A nanobody against uroporphyrin-III methyltransferase

Let us begin with a tryptophan. It sat in a loop of our target, uroporphyrin-III methyltransferase from Alicyclobacillus, with a methionine beside it and charged helical residues close by. The binder was a nanobody, numbered here sequentially along its chain rather than by an antibody scheme.

The target sequence, possibly one domain of the enzyme: MTISIKRIYTPIDKTDGFRVLVDRLWPRGISKDNARLDMWAKELAPSTELRTWFHANTNEFAQFRERYRAELLSSEEARETMHQLERMAAAGPVTLLYSSRFEPENNASVLAELIQEKTFEPPCDDV

The starting nanobody: EVQLVESGGGVVQPGGSLRLSCVASRITLSYYQNAWYRQTPGNQRDWLATIYIGDITTYADSVKGRFTVSRDNAKNTVYLQMNSLRPEDTALYYCRDTIDDYWGQGTLVTVSS

Modelled complex:
């Protein structure tokens, strides 16, 4: 399973495979035609509130990570999309695209970790 | 300006089928992603299904195996085929363009004996 992250402003490469934008807002200066996206998964982006908070609190990546993981795990739509991406990554390269200039402290890095853990289903409360 | 118009709702008995349509204007389907939602009074809209570029699909657990999302690029239309309908499927059904975040007006589905 190969999941990579890459700034959307970095040139497209054939090794990118399935290209997924994981930001809520469309990146400035890139046309949809030139982006060559296979999927725009807005449901996997941090909420506007969390993104805004993190922009004002960039030294708080650990808290951002915990809150973002919680957002993803609480959303059925997000979980189903992560399952789909996991299945696709088993068949070929998947690249998560983001616009932030901070590496590795960004949403795409957290998302890639979560998908690779394969533990994003809420636990069933069976004894 | 993008317009989305849902149709195909109606009254059906439990176990029946309906096919909903969402017709889009002023967008080309080569970059089109669409999702279906439903809403009951007093509740938020619940996500049901998404169709992405290249006809990749995802479904909520409550509708897997019963609902199928598809599209016809020639008609600029996305469909939701609903089979094995249950009374709890009664709701106002919306389509959404997930690229530009436009919503349709909704089409009512009532599942009742």
């Amino acid at each position: 399973m190969t999941i990579s992250i890459k700034r959307i402003y970095t040139p497209i490469d054939k090794t990118d495979g399935f290209r997924v934008l994981v930001d809520r807002l469309w990146p400035r200066g890139i046309s949809k035609d030139n982006a060559r996206l296979d999927m725009w998964a807005k449901e996997l982006a941090p909420s506007t509130e969390l993104r805004t908070w993190f922009h004002a609190n960039t030294n708080e990546f650990a808290q951002f990570r915990e809150r973002y993981r919680a957002e993803l795990l609480s959303s059925e739509e997000a979980r189903e999309t992560m399952h789909q991406l996991e299945r696709m990554a088993a068949a070929g390269p998947v690249t998560l695209l983001y616009s932030s200039r901070f590496e590795p402290e960004n949403n795409a890095s957290v998302l890639a970790e979560l998908i690779q853990e394969k533990t994003f289903e809420p636990p069933c409360d069976d004894v | 300006e993008v317009q989305l118009v849902e149709s195909g709702g109606g009254v059906v008995q439990p176990g029946g089928s309906l096919r909903l349509s969402c017709v889009a204007s002023r967008i080309t389907l080569s970059y089109y992603q669409n999702a279906w939602y439903r809403q009951t009074p007093g509740n938020q809209r619940d996500w049901l299904a998404t169709i992405y570029i290249g006809d990749i699909t995802t479904y909520a657990d409550s509708v897997k195996g019963r609902f199928t999302v598809s599209r016809d690029n020639a008609k600029n239309t996305v469909y939701l085929q609903m089979n094995s309908l249950r009374p709890e499927d009664t709701a106002l059904y919306y389509c959404r363009d997930t690229i530009d975040d436009y919503w349709g007006q909704g089409t009512l589905v009532t599942v009742s004996s």

That tryptophan was the target's W40, and at the start the binder's Q33 and I99 lay against it. The binder's CDR2 covered the target's F18, M39 and neighbouring helical residues, while its framework met E76, E77 and E80. Every structure and every shift in binding was computed, and none was checked by experiment. Each mutant was built on the running best and compared with it.

1. Predicted affinity following I99F, in CDR3, turned out higher. Isoleucine had touched the target's W40 and made a backbone hydrogen bond to K42. Phenylalanine kept these and also reached W26, K32 and L37, while the binder's I53 settled against the target's D38. The broad ring probably filled nonpolar space that isoleucine had left open. This mutant became the running best.

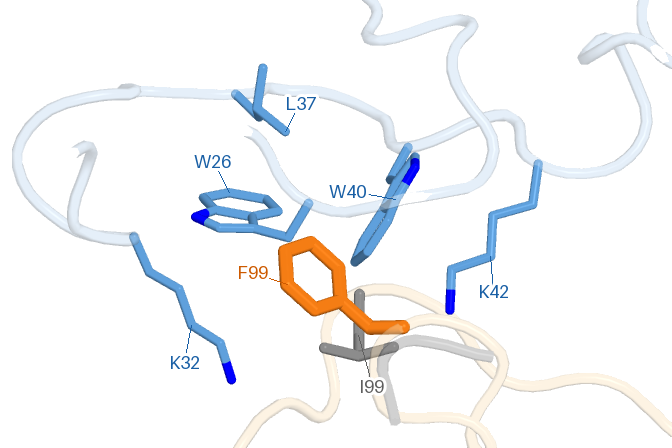
I99F near the target's W26, K32, L37, W40 and K42, with the old side chain gray, the new one orange and target residues blue. Throughout, dashed lines are the polar contacts of just the one model drawn; a bond that most other predictions lack is treated as absent in the text.

2. With D100Y introduced next door, binding was predicted to weaken sharply. Aspartate had formed a salt bridge with the target's K32, whereas tyrosine only grazed K32 and K42. The binder's I53 and I56 also slipped off the target's D38 and M88, respectively. A neutral ring was apparently no substitute for a charge facing lysine, and D100 stayed.

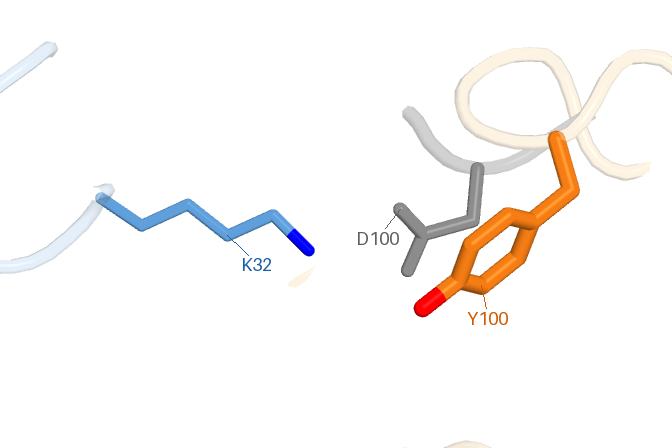
D100Y beside the target's K32.

3. If G54K and I56V were made together in CDR2, binding would probably improve, the calculation said. Glycine had made no lasting contact, but lysine lay along the target's F18 and D38, where its hydrocarbon stem could suit the ring and its charge the acid. Valine kept isoleucine's contacts with F18, Q84 and M88. Neither mutation was tried alone, so the pair shared the credit and entered the running best.

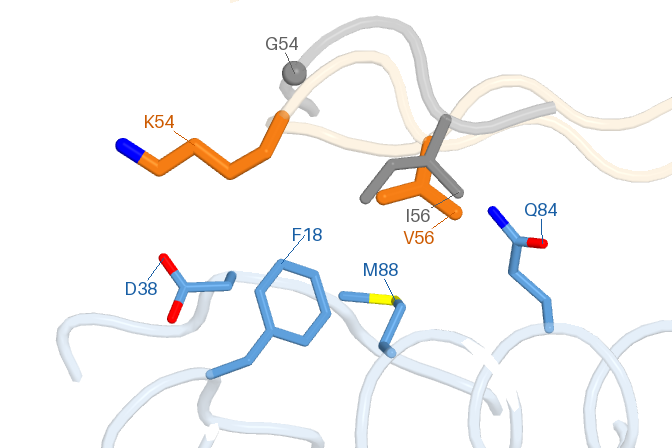
G54K and I56V with the target's F18, D38, Q84 and M88.

4. Modelled affinity after Y31H, in CDR1, came out higher. Tyrosine had by then lost its initial hold on the target's K32. Histidine rested against that lysine and hydrogen-bonded to D33, suggesting that a compact polar ring fitted this charged edge better. H31 joined the running best.

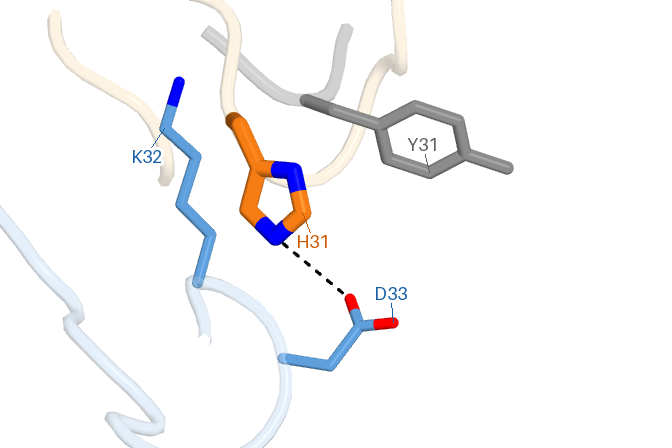
Y31H next to the target's K32 and D33.

5. When Y52L was introduced into CDR2, predicted binding fell steeply. Tyrosine had leaned on the target's M39 and hydrogen-bonded to E43 and T81; leucine, lacking a hydroxyl, kept only M39. The binder's Y37 gained a hydrogen bond to the target's E77, but H31 let go of K32 and D33, and K54 of F18. The tyrosine seemed to serve a spot that was both oily and polar, and it was retained.

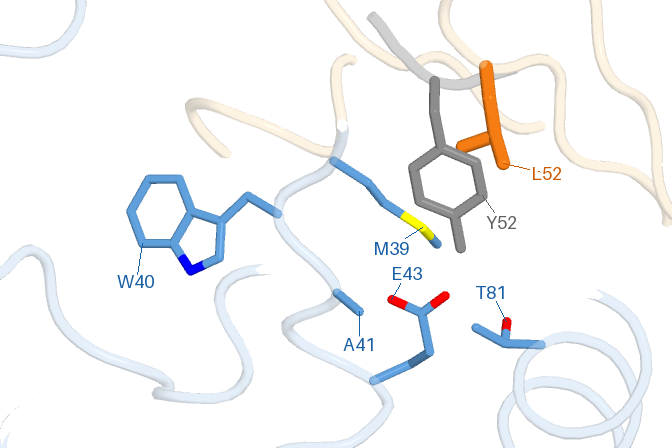
Y52L among the target's M39, W40, A41, E43 and T81.

6. Were V56M and T57S made in CDR2, modelled binding would probably be badly compromised. Methionine kept valine's contacts with the target's Q84 and M88 but traded F18 for M39. Position 57 hardly reached Q84 with either side chain, and the binder's H31 lost its contacts. The longer methionine may have fitted poorly, though the mutations could not be separated. Both were dropped.

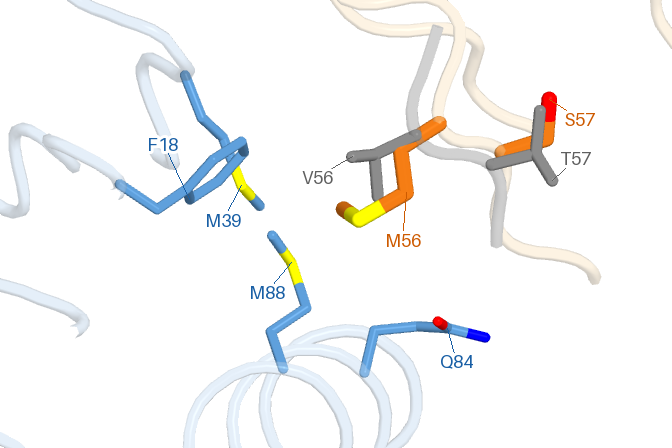
V56M and T57S with the target's F18, M39, Q84 and M88.

7. Computed affinity following Y52R turned out much lower. Yet arginine preserved tyrosine's contacts with the target's M39 and T81, formed a salt bridge with E43 and added a hydrogen bond to the W40 backbone. Those local contacts did not explain the result. Elsewhere the binder's H31 and I53 disengaged, so perhaps the flexible chain seated the loops less well than a rigid ring. Y52 remained.

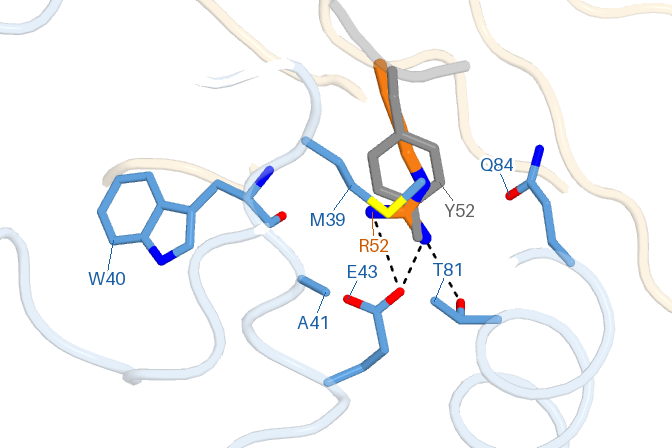
Y52R among the target's M39, W40, A41, E43, T81 and Q84.

8. With Y52A in the binder, binding was expected to weaken. Alanine still touched the target's M39 but could not hydrogen-bond to E43 or T81. New contacts appeared, from the binder's S30 to the target's D33, I53 to L37, and K54 to D38 through their backbones. These may explain why the loss was milder than with leucine or arginine, but the running best stood.

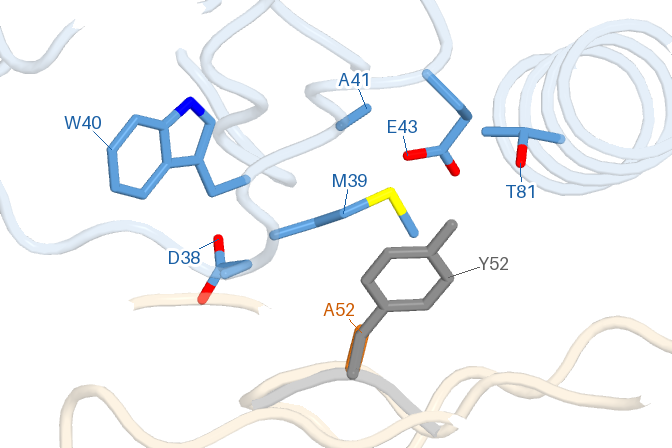
Y52A with the target's D38, M39, W40, A41, E43 and T81.

9. If H31S in CDR1 and Y59P in CDR2 were combined, binding would probably suffer greatly, by the model's account. Serine gave up histidine's contacts with the target's K32 and D33. Proline, like tyrosine, only skimmed E80, but it could have strained the backbone; the binder's K54 left F18 and its T58 left Q84. Either mutation might have been responsible, and neither was kept.

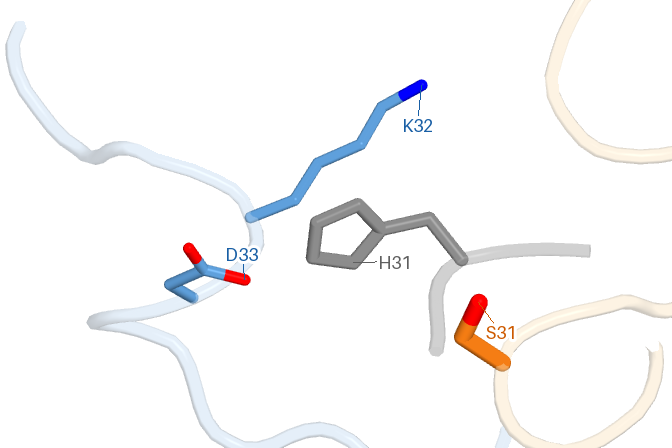
H31S beside the target's K32 and D33.

10. Predicted affinity after Y52I in CDR2 and T98N in CDR3 was far lower. Isoleucine lost tyrosine's hydrogen bonds and merely brushed the target's F18, M39 and M88. Asparagine kept the backbone bond to K42 and bonded to the W40 backbone, which the binder's Q33 abandoned as it turned toward M39 and E43. The binder's H31 also came loose. Losing the tyrosine was a plausible cause, although it was not isolated here, and the pair was discarded.

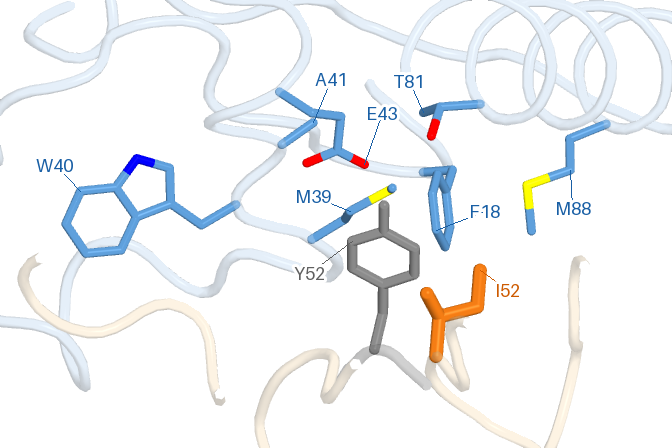
Y52I with the target's F18, M39, W40, A41, E43, T81 and M88.

11. Once Y52M was introduced, computed binding weakened severely. Methionine maintained contact with the target's M39 but not the hydrogen bonds to E43 and T81, and the binder's V56 drew away from F18. Again, a nonpolar chain seemed to do only part of tyrosine's job, so Y52 stayed.

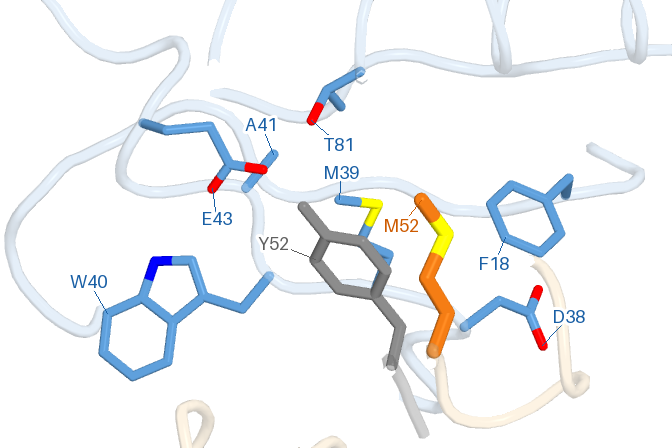
Y52M with the target's F18, D38, M39, W40, A41, E43 and T81.

12. Were D101T made in CDR3, predicted binding would be heavily compromised. Aspartate had paired with the target's K42, while the uncharged threonine found no stable partner. The binder's T98 gained contact with W40, but H31 disengaged and K54 left F18. The salt bridge probably helped anchor the loop, and D101 was kept.

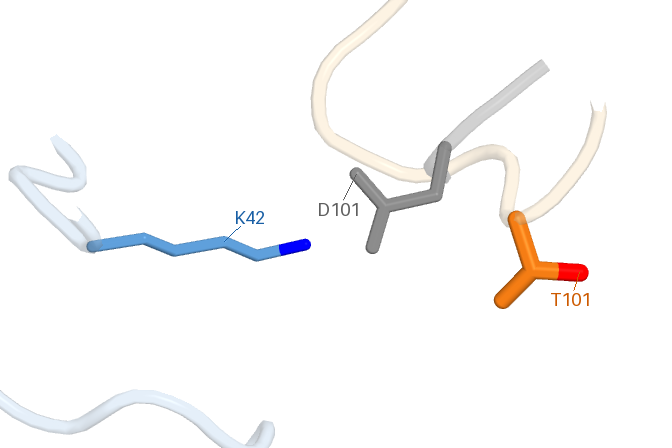
D101T beside the target's K42.

13. Modelled affinity following T57S and Y59W, both in CDR2, turned out lower. Before and after, these positions stood at the fringe of the target's Q84 and E80, respectively. The binder's I53 even gained contact with L37, and V56 with M39. The contacts offered no explanation, and the running best was unchanged.

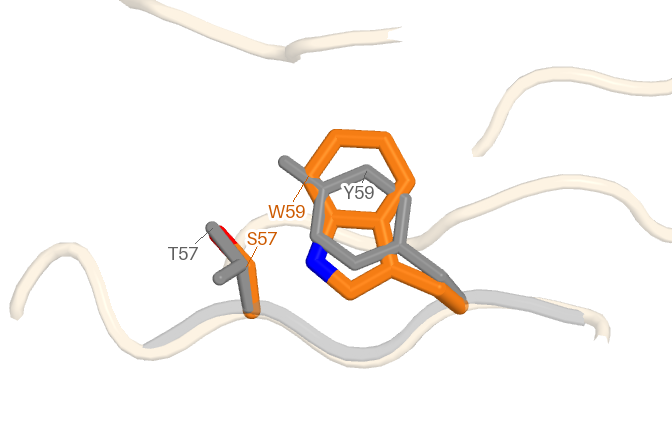
T57S and Y59W, with no target residue near enough to draw.

14. With T58S introduced into CDR2, binding was predicted to weaken. Threonine had nestled against the target's E80 and Q84, which serine scarcely reached, and the binder's V56 shifted from Q84 to M39. Threonine's methyl group evidently helped it fit against the helix, and T58 remained.

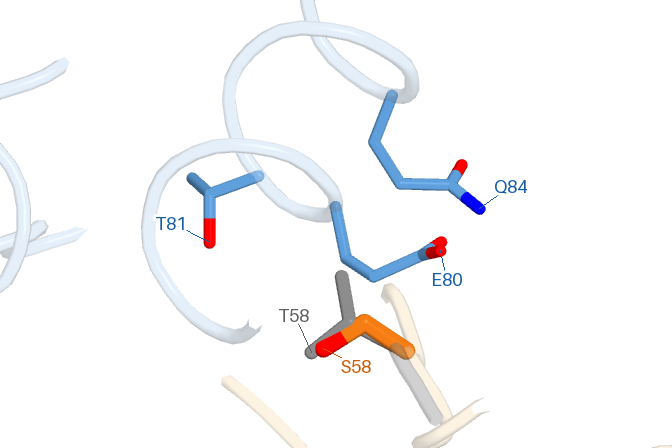
T58S near the target's E80, T81 and Q84.

15. If K54Y were made in CDR2, the model indicated, binding would probably be impaired. Like lysine, tyrosine touched the target's F18, and it hydrogen-bonded to D38. The binder's I53 gained F18 and F99 regained L37, but V56 lost F18, and the hydrogen bonds from H31 to D33 and from Y52 to T81 disappeared. The ring may have crowded its neighbours while removing a charge suited to D38. K54 stayed.

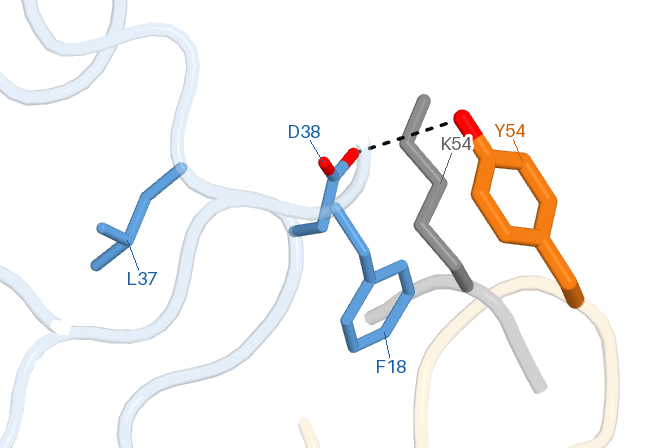
K54Y with the target's F18, L37 and D38.

16. Computed affinity after Y52L and V56D, both in CDR2, came out far lower. Leucine again kept only the target's M39. Aspartate held M88 but lost valine's contacts with F18 and Q84, while the binder's H31 disengaged and Q33 no longer lay against the W40 side chain. A charge seemed ill suited to this oily patch, but Y52L alone had already caused a large predicted loss, so the share of V56D was unknown. Neither was adopted.

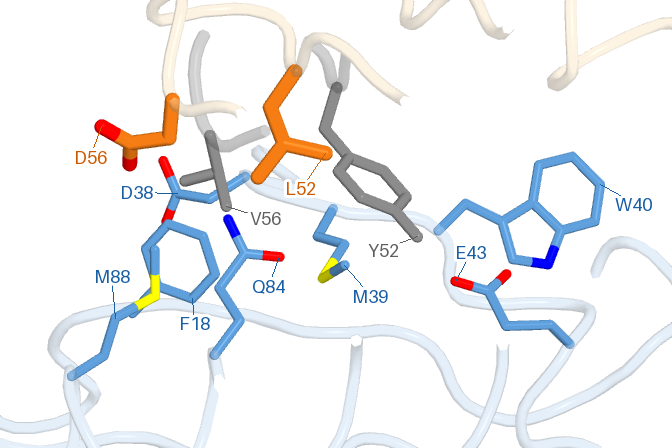
Y52L and V56D with the target's F18, D38, M39, W40, E43, Q84 and M88.

17. When T57H was introduced into CDR2, modelled binding weakened. Histidine, like threonine, made only glancing contact with the target's Q84, so local contacts did not account for this. The distant hydrogen bond from the binder's H31 to D33 was lost, hinting at an indirect effect. T57 was retained.

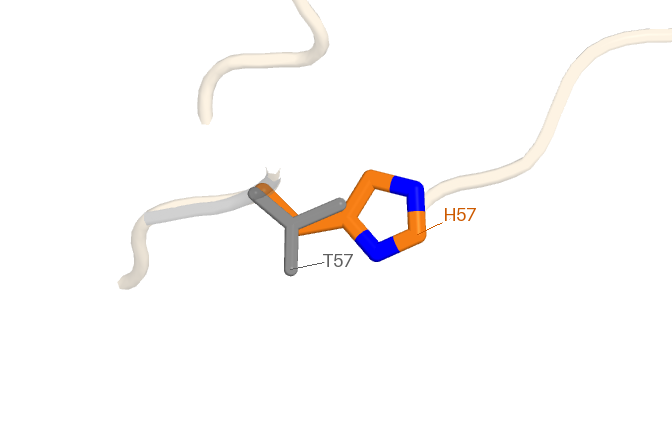
T57H, with no target residue close enough to be shown.

18. Were F99Y made in CDR3, predicted binding would probably be reduced. Tyrosine kept phenylalanine's contacts with the target's K32, W40 and K42 but lost W26, and the binder's H31 lost its bond to D33. The added hydroxyl may have been awkward in this largely nonpolar pocket, and F99 stayed.

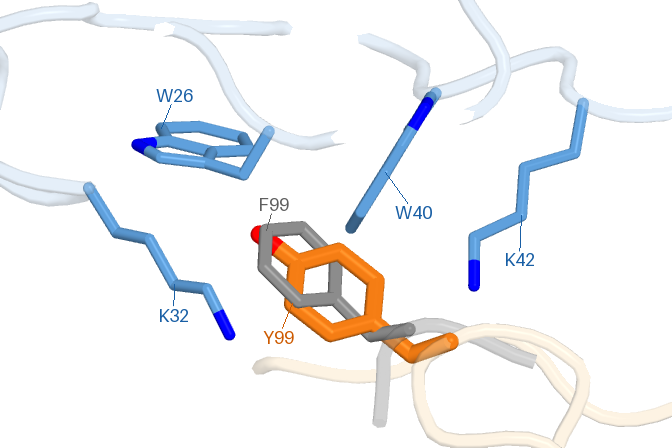
F99Y with the target's W26, K32, W40 and K42.

The best design overall was therefore mutant 4, carrying Y31H, G54K, I56V and I99F. Its predicted binding was far better than that of the starting nanobody, and its interface was modelled with confidence.

Its sequence: EVQLVESGGGVVQPGGSLRLSCVASRITLSHYQNAWYRQTPGNQRDWLATIYIKDVTTYADSVKGRFTVSRDNAKNTVYLQMNSLRPEDTALYYCRDTFDDYWGQGTLVTVSS

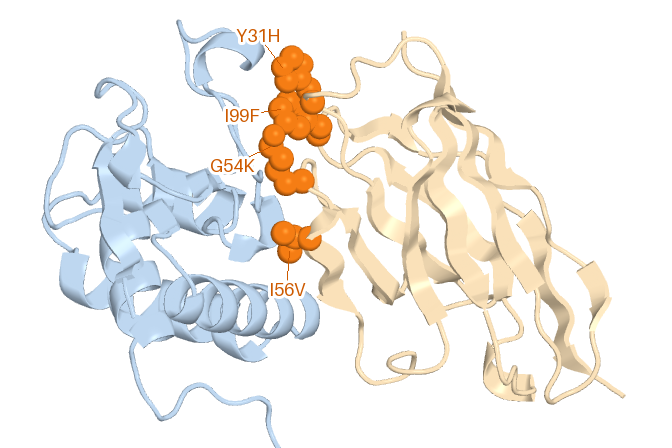
The final complex, with the target pale blue, the binder pale orange and the side chains that differ from the start as orange spheres.

So what did this target want from a binder? In CDR3, the predictions favored phenylalanine at 99, against the target's W26, K32 and W40, followed by aspartates at 100 and 101 to pair with K32 and K42. In CDR1 they favored histidine at 31, facing K32 and D33, although its contacts were easily disturbed by distant mutations.

In CDR2 they favored tyrosine at 52, with a ring for the target's M39 and a hydroxyl for E43 and T81; no replacement tried matched it. Lysine at 54 and a small hydrophobic valine at 56 were favored as a pair around F18, with threonine at 58 against E80 and Q84. The binder's Q33 at W40 and its framework residues W47, D61 and K64 along the acidic helix also contributed contacts, but were never varied.

The predictions argued against neutralizing the CDR3 aspartates, replacing Y52, trimming T58, or putting tyrosine at 54 or 99. Changes at 57 and 59 brought no predicted benefit either, even though those positions hardly met the target.